The surface this nanobody covers lies mostly near the C-terminus of its target, a thioredoxin family protein from Uliginosibacterium sp. It consists of short helical stretches and the loops around them, with an acidic loop from earlier in the chain alongside. All structures here are computed, and every statement about binding is a prediction drawn from a modelled interface, with nothing measured.

Target sequence: MSNLFVACLCAEWCGTCREYRPEFVRLGERFPQVAFVWVDIEDSPEVVDDLDVENFPSIVIQRGNDVLFYGPMLPQIGLLERLIQTYLALTDEEARAYVQGNSERLAWQGFADIRGRLPS

Starting nanobody: QVQLQESGGGLVQAGGSLRLSCAASAAISSFAYMGWYRQAPGKERAAAAAADRRGRSGAADSVKGRFTISRDNAKNTVYLQMNSLKPEDTAVYYCAASLRPRSEPDYWGQGTQVTVSS

Folding the sequences together gives this model.
Amino acid sequence: MSNLFVACLCAEWCGTCREYRPEFVRLGERFPQVAFVWVDIEDSPEVVDDLDVENFPSIVIQRGNDVLFYGPMLPQIGLLERLIQTYLALTDEEARAYVQGNSERLAWQGFADIRGRLPS
Amino acid sequence: QVQLQESGGGLVQAGGSLRLSCAASAAISSFAYMGWYRQAPGKERAAAAAADRRGRSGAADSVKGRFTISRDNAKNTVYLQMNSLKPEDTAVYYCAASLRPRSEPDYWGQGTQVTVSS
Repeated sequence: MSNLFVACLCAEWCGTCREYRPEFVRLGERFPQVAFVWVDIEDSPEVVDDLDVENFPSIVIQRGNDVLFYGPMLPQIGLLERLIQTYLALTDEEARAYVQGNSERLAWQGFADIRGRLPS
Repeated sequence: QVQLQESGGGLVQAGGSLRLSCAASAAISSFAYMGWYRQAPGKERAAAAAADRRGRSGAADSVKGRFTISRDNAKNTVYLQMNSLKPEDTAVYYCAASLRPRSEPDYWGQGTQVTVSS
């Protein structure tokens, strides 16, 4: 069981989001050890308020509460799949060092921890 | 072409405080994020704290709760408030800035020495 969490931040009115969602769901079925969550920014404004999401799809990937990735991603599901595989290969120590090794990733910890805002 | 200049370093007793400044030669609103790195003797340079252009910020676990990053757009300056300083905080502190998100810093300052004595 991994502690990896993947959220896609999107809006129903966005055509790219509507096309991407089925691929996101199918990817989640291939990684049952990873939590996949679809977040509609208009249905859950309190979850995403601090994020200022400007482009869709936007992805948040977390291990535990550590934010490993935050930002827009091209709507090609293979890009997300490769990141997930990369992050699954990290040990807890390696993932922590990755977060702590770059100042931008430190900043993400202060505002992009949406896992803590979702009901478990 | 963009210059970052740190100031405010020096010698301080353990438990004390310092405030570092990083003055930029361009508007700091043009950077996706700015941050502070530090390099202790014999160690690799490590990130300490950062903020994006909206001021949303975070800090490394080793300094969380003790170091606070802030910015003043009018002065084109980013600050690092360092409280409850410990001898292991002794390092050269570098200001860094990135033009684009999810990239390595594009600009670095020359560094300012912070020495914390017991």

Residues are numbered sequentially along each chain, without an antibody numbering scheme. At the start, the binder's Y33 rests on target E104, its framework Y37 hydrogen-bonds to target S103, and its D61 forms a salt bridge with target R96. CDR2 arginines reach target D50 and D52. Each mutant carries one swap in the binder and is compared with the parent sequence, the best design so far.

D52S, in CDR2, is inferior by the score. The binder's aspartate only grazes target F111, and the serine makes no lasting contact. So little is lost that the contacts do not explain the decline.

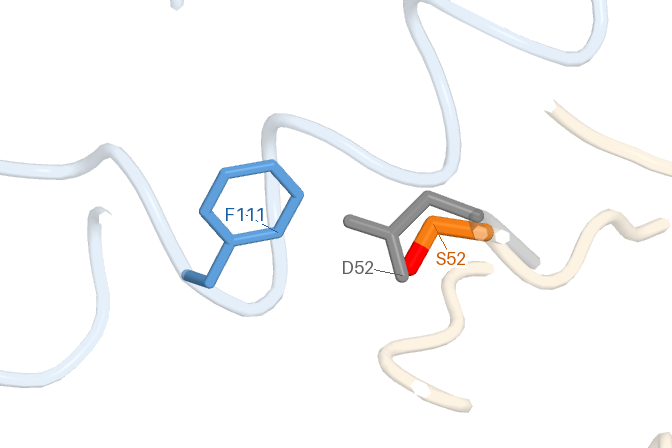
D52S is shown near target F111, with the old side chain gray, the new one orange and target residues blue, as in all the close-ups. Each close-up shows one of several predicted models, with close polar atoms joined by dashes; the discussion ignores those that don't recur across predictions.

The CDR3 swap S98Q is predicted to stabilize the complex. Serine has no steady partner, whereas the longer glutamine hydrogen-bonds to target E104. Further along the loop, binder S103 and E104 gain hydrogen bonds to target N102, and binder R102 trades the backbone of target Y70 for that of P72. Binder A47 loses some packing. The extra reach plausibly helps seat CDR3, and this mutant becomes the parent sequence.

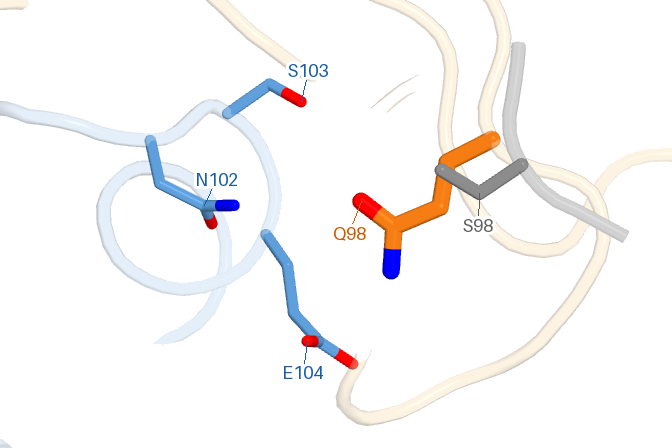
S98Q is shown with target N102, S103 and E104.

With G58L in CDR2, the modelled interface deteriorates sharply. Glycine lies lightly against target L106 and A107. Leucine packs against target Q109, but binder R102 loses its bond to the target P72 backbone. A large, branched side chain may prevent the binder from settling so close to the helix, despite the added contact.

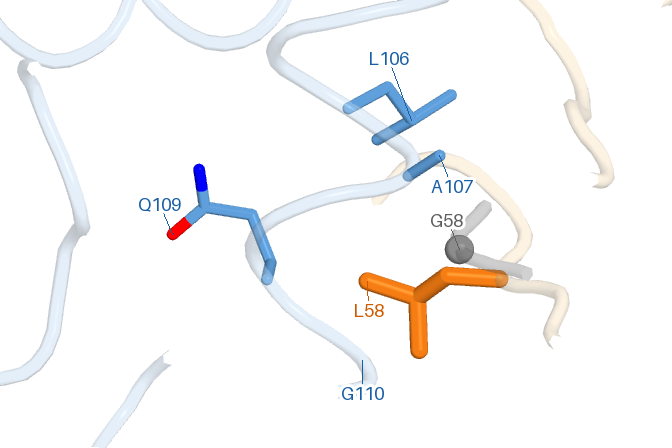
G58L is shown with target L106, A107, Q109 and G110.

D52Q underperforms badly in silico. Glutamine presses on target F111, which the aspartate only brushed, and binder R56 gains a salt bridge to target D50. However, CDR3 loses its hydrogen bonds to target P72 and N102. The longer side chain may fit poorly here, though the contacts alone leave the size of the drop unexplained.

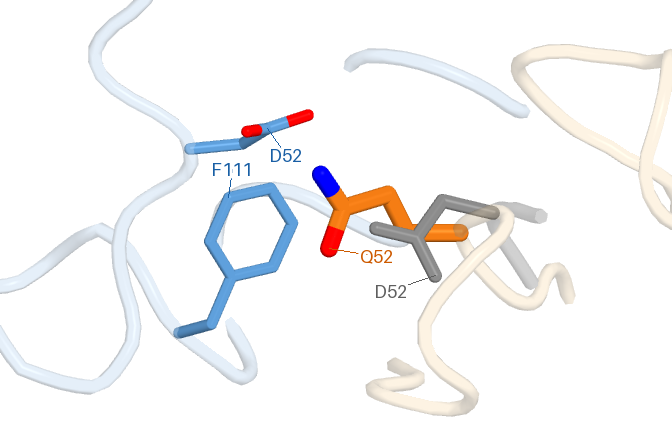
The binder's D52Q is shown with target D52 and F111.

Y33L, in CDR1, makes the nanobody less likely to bind, by the model. Tyrosine lies against target E104 and A107 and hydrogen-bonds to W108. Leucine touches target S103 and E104, giving up A107 and the hydrogen bond, and CDR3 loses some bonds too. This site appears to reward a broad ring with a polar tip more than hydrophobicity alone.

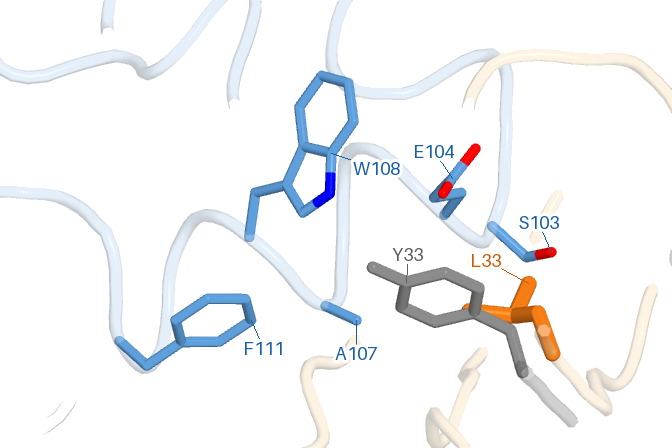
Y33L is shown with target S103, E104, A107, W108 and F111.

R100Y leaves the score essentially unchanged. Neither arginine nor tyrosine at this CDR3 position holds a contact with the target, which probably explains why such different chemistry is tolerated. The bond from binder Q98 to target E104 also disappears without evident cost, a caution against crediting any single hydrogen bond too heavily. The parent sequence stays.

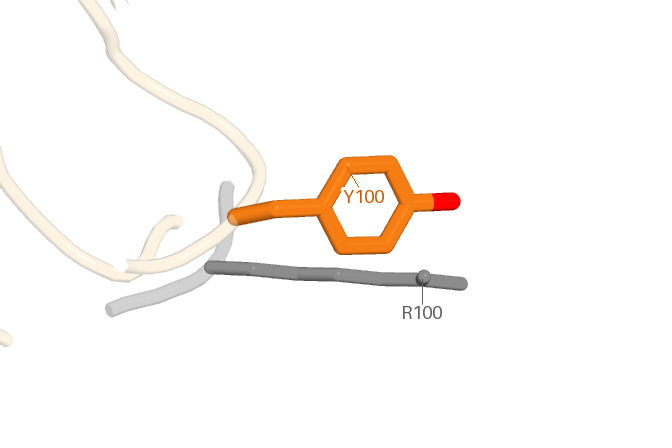
R100Y is shown with no target residue close enough to draw.

A51I, in CDR2, performs about as well as the parent sequence in silico. Both alanine and isoleucine merely skim target A107, so the extra bulk adds little direct contact. Small packing gains nearby come with the loss of the bond between binder E104 and target N102, and the swap is not kept.

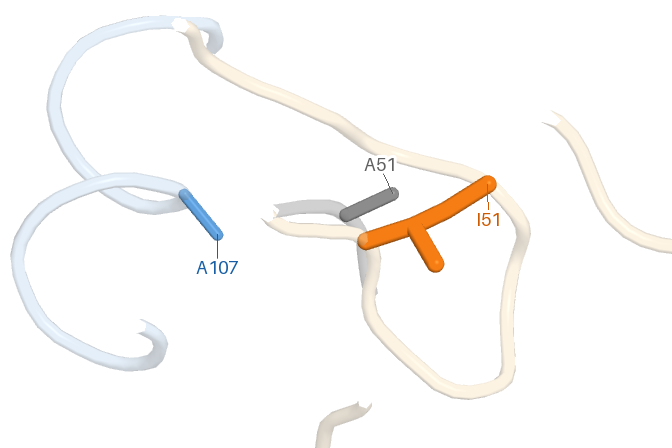
A51I is shown with target A107.

G58D is predicted to destabilize the complex severely. The model finds no reliable placement for this mutant, so there are no new contacts to read. Glycine sits beside the nonpolar target residues L106 and A107, where an aspartate would probably be both crowded and deprived of the water its charge needs.

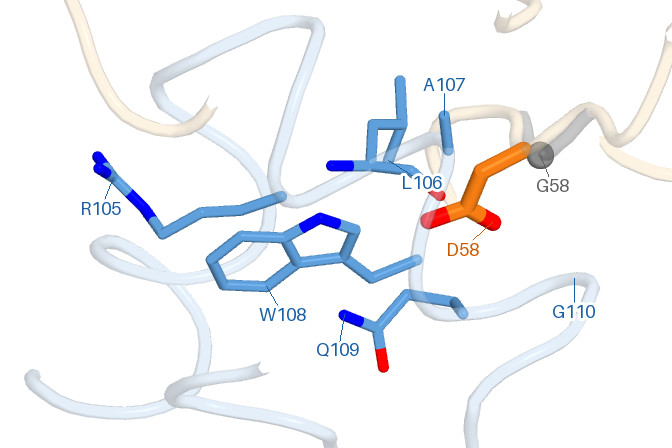
G58D, laid onto the parent's pose, is shown with target R105 through G110.

After E104T in the binder's CDR3, the modelled interface is neither better nor worse. Glutamate hydrogen-bonds to target N102, while the shorter threonine scarcely reaches it. That bond seems to be worth little, as often happens when water can replace a polar partner. Glutamate is retained.

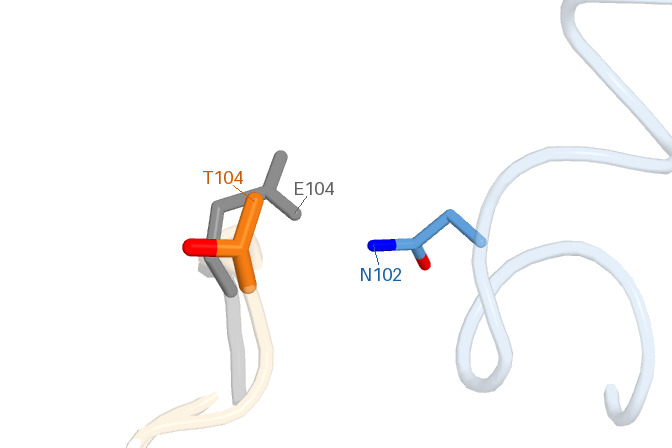
The binder's E104T is shown with target N102.

The CDR2 swap R56T is far inferior by the score. Arginine packs against target F111 and donates a hydrogen bond to the backbone of target D50. Threonine keeps the F111 contact but not the bond, and although binder R54 takes up that backbone, it evidently does not compensate. The acidic loop likely favors a long, positively charged side chain here.

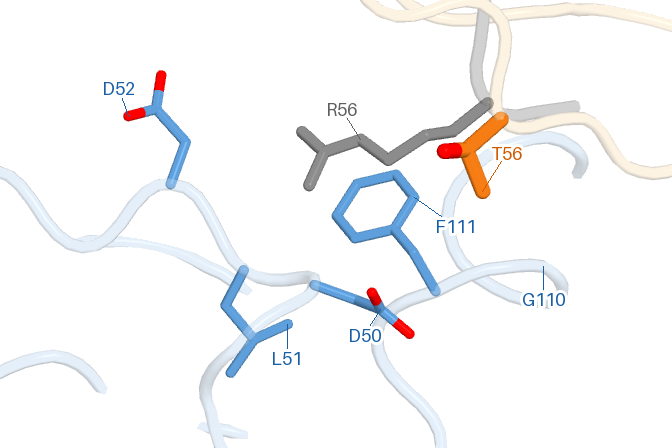
R56T is shown with target D50, L51, D52, G110 and F111.

D52S, now tested with Q98 in place, comes out level with the parent sequence by the score. This time serine packs against target F111, as does binder Y33, and binder R56 exchanges its backbone bond to target D50 for a salt bridge. CDR3 loses its bonds to target N102. The swap is not kept, but its differing results suggest that an effect can depend on the rest of the sequence.

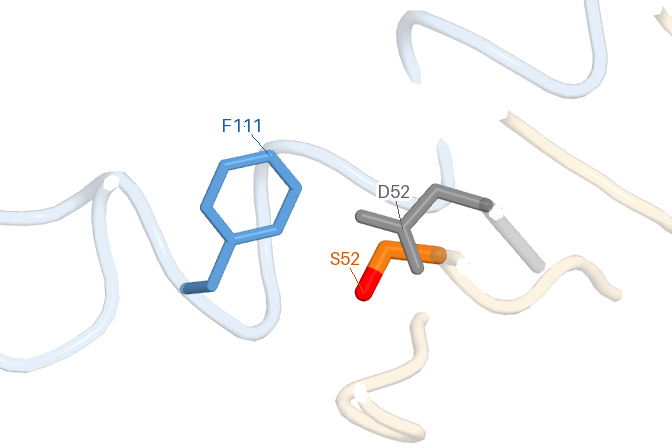
D52S, in the sequence carrying Q98, is shown with target F111.

With D52N, the nanobody is more likely to bind, by the model. Asparagine packs against target F111, Y33 joins it there, and binder A47 gains contact with target N102 and L106. The CDR3 bonds to target N102 and the R56 bond to the target D50 backbone are lost. Serine and glutamine also reach F111, so that contact cannot be the whole reason. Asparagine may succeed by keeping aspartate's size and shape while shedding a negative charge near an acidic loop. It joins Q98 in the parent sequence.

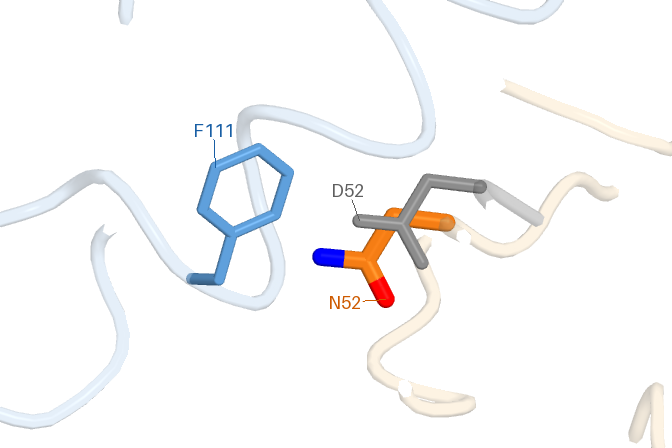
D52N is shown with target F111.

Y33R underperforms by a wide margin in silico. In the parent sequence, the tyrosine now lies against target E104, A107, W108 and F111 and hydrogen-bonds to W108. With arginine, no trustworthy binding arrangement emerges. One might expect it to pair with target E104, but a flexible, charged chain is probably a poor substitute for a ring on this largely nonpolar patch.

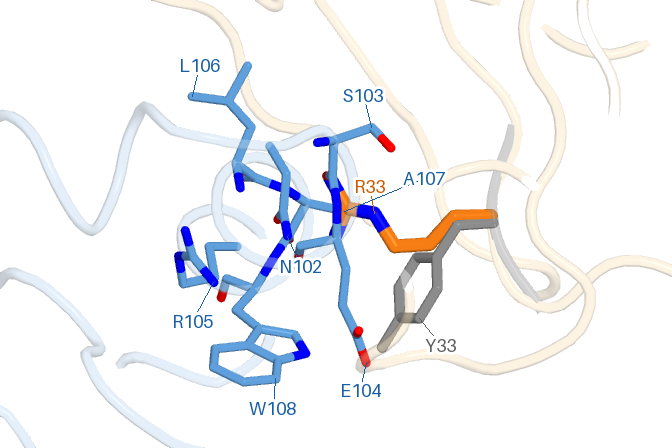
Y33R, laid onto the parent's pose, is shown with target N102 through W108.

The modelled interface improves with G58A. Where glycine made only glancing contact, the alanine methyl packs against target L106 and Q109. Binder A50 also settles onto target L106 and A107, while A47 lets go of L106. Taken with leucine and aspartate, this suggests a shallow space with room for a methyl group and little more. A58 is carried into the parent sequence.

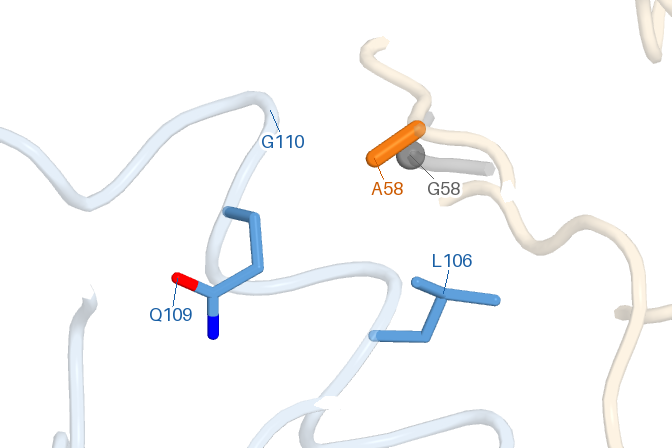
G58A is shown with target L106, Q109 and G110.

A50M, also in CDR2, is predicted to destabilize the complex greatly. The alanine fits against target S103, L106 and A107, and with methionine the model cannot place the binder with confidence. The likely cause is crowding, since even a flexible hydrophobic side chain needs somewhere to go.

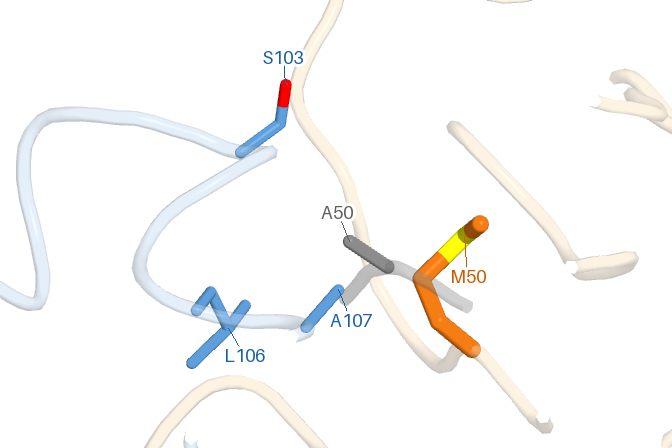
A50M is shown with target S103, L106 and A107.

S57K is inferior by the score. At this CDR2 position, serine and lysine alike make only faint contact with target G110, and the added charge finds no partner. The contacts offer no clear reason for the decline, and serine stays.

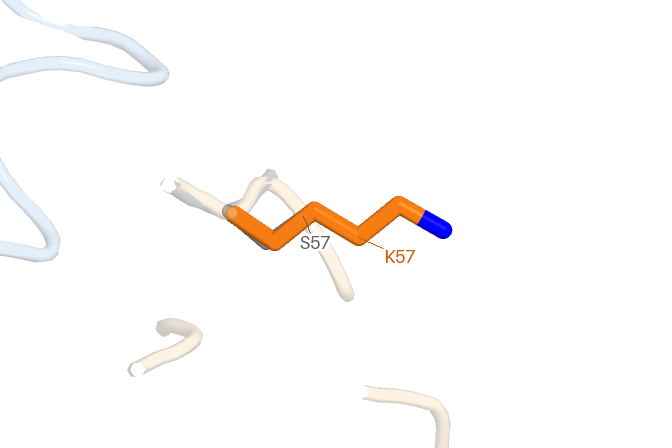
S57K is shown with no target residue close enough to draw.

The best design overall is D52N+G58A+S98Q, which is far superior to the starting nanobody by the score and has a confidently modelled interface.

Final nanobody: QVQLQESGGGLVQAGGSLRLSCAASAAISSFAYMGWYRQAPGKERAAAAAANRRGRSAAADSVKGRFTISRDNAKNTVYLQMNSLKPEDTAVYYCAAQLRPRSEPDYWGQGTQVTVSS

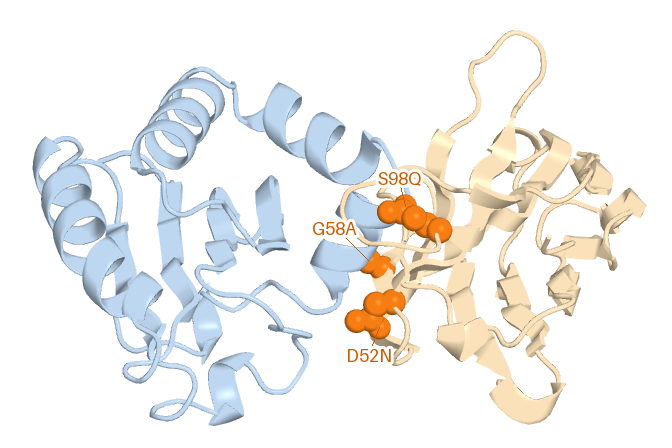
The final complex is shown with the target pale blue, the binder pale orange and the side chains that differ from the start as orange spheres.

The predictions favor a binder that lies close against the target's stretch from S103 to F111. At binder position 33 they favor tyrosine, spanning target E104, A107, W108 and F111. Positions 50 and 58 do best with alanine against target L106 and its neighbors. Toward the acidic loop, they favor neutral asparagine at 52, beside target F111, and arginine at 56, which ends up salt-bridged to target D50. In CDR3, glutamine at 98 reaches target E104.

Other binder contacts support the final model but were never varied: Y37 with target S103, D61 with target R96 and Q100, and R53 and R54 with the acidic loop. Binder positions 51, 100 and 104 tolerate the swaps tried without gaining from them. The predictions argue against bulk at 50 or 58, negative charge at 58, glutamine at 52, lysine at 57, and giving up either the ring at 33 or the arginine at 56.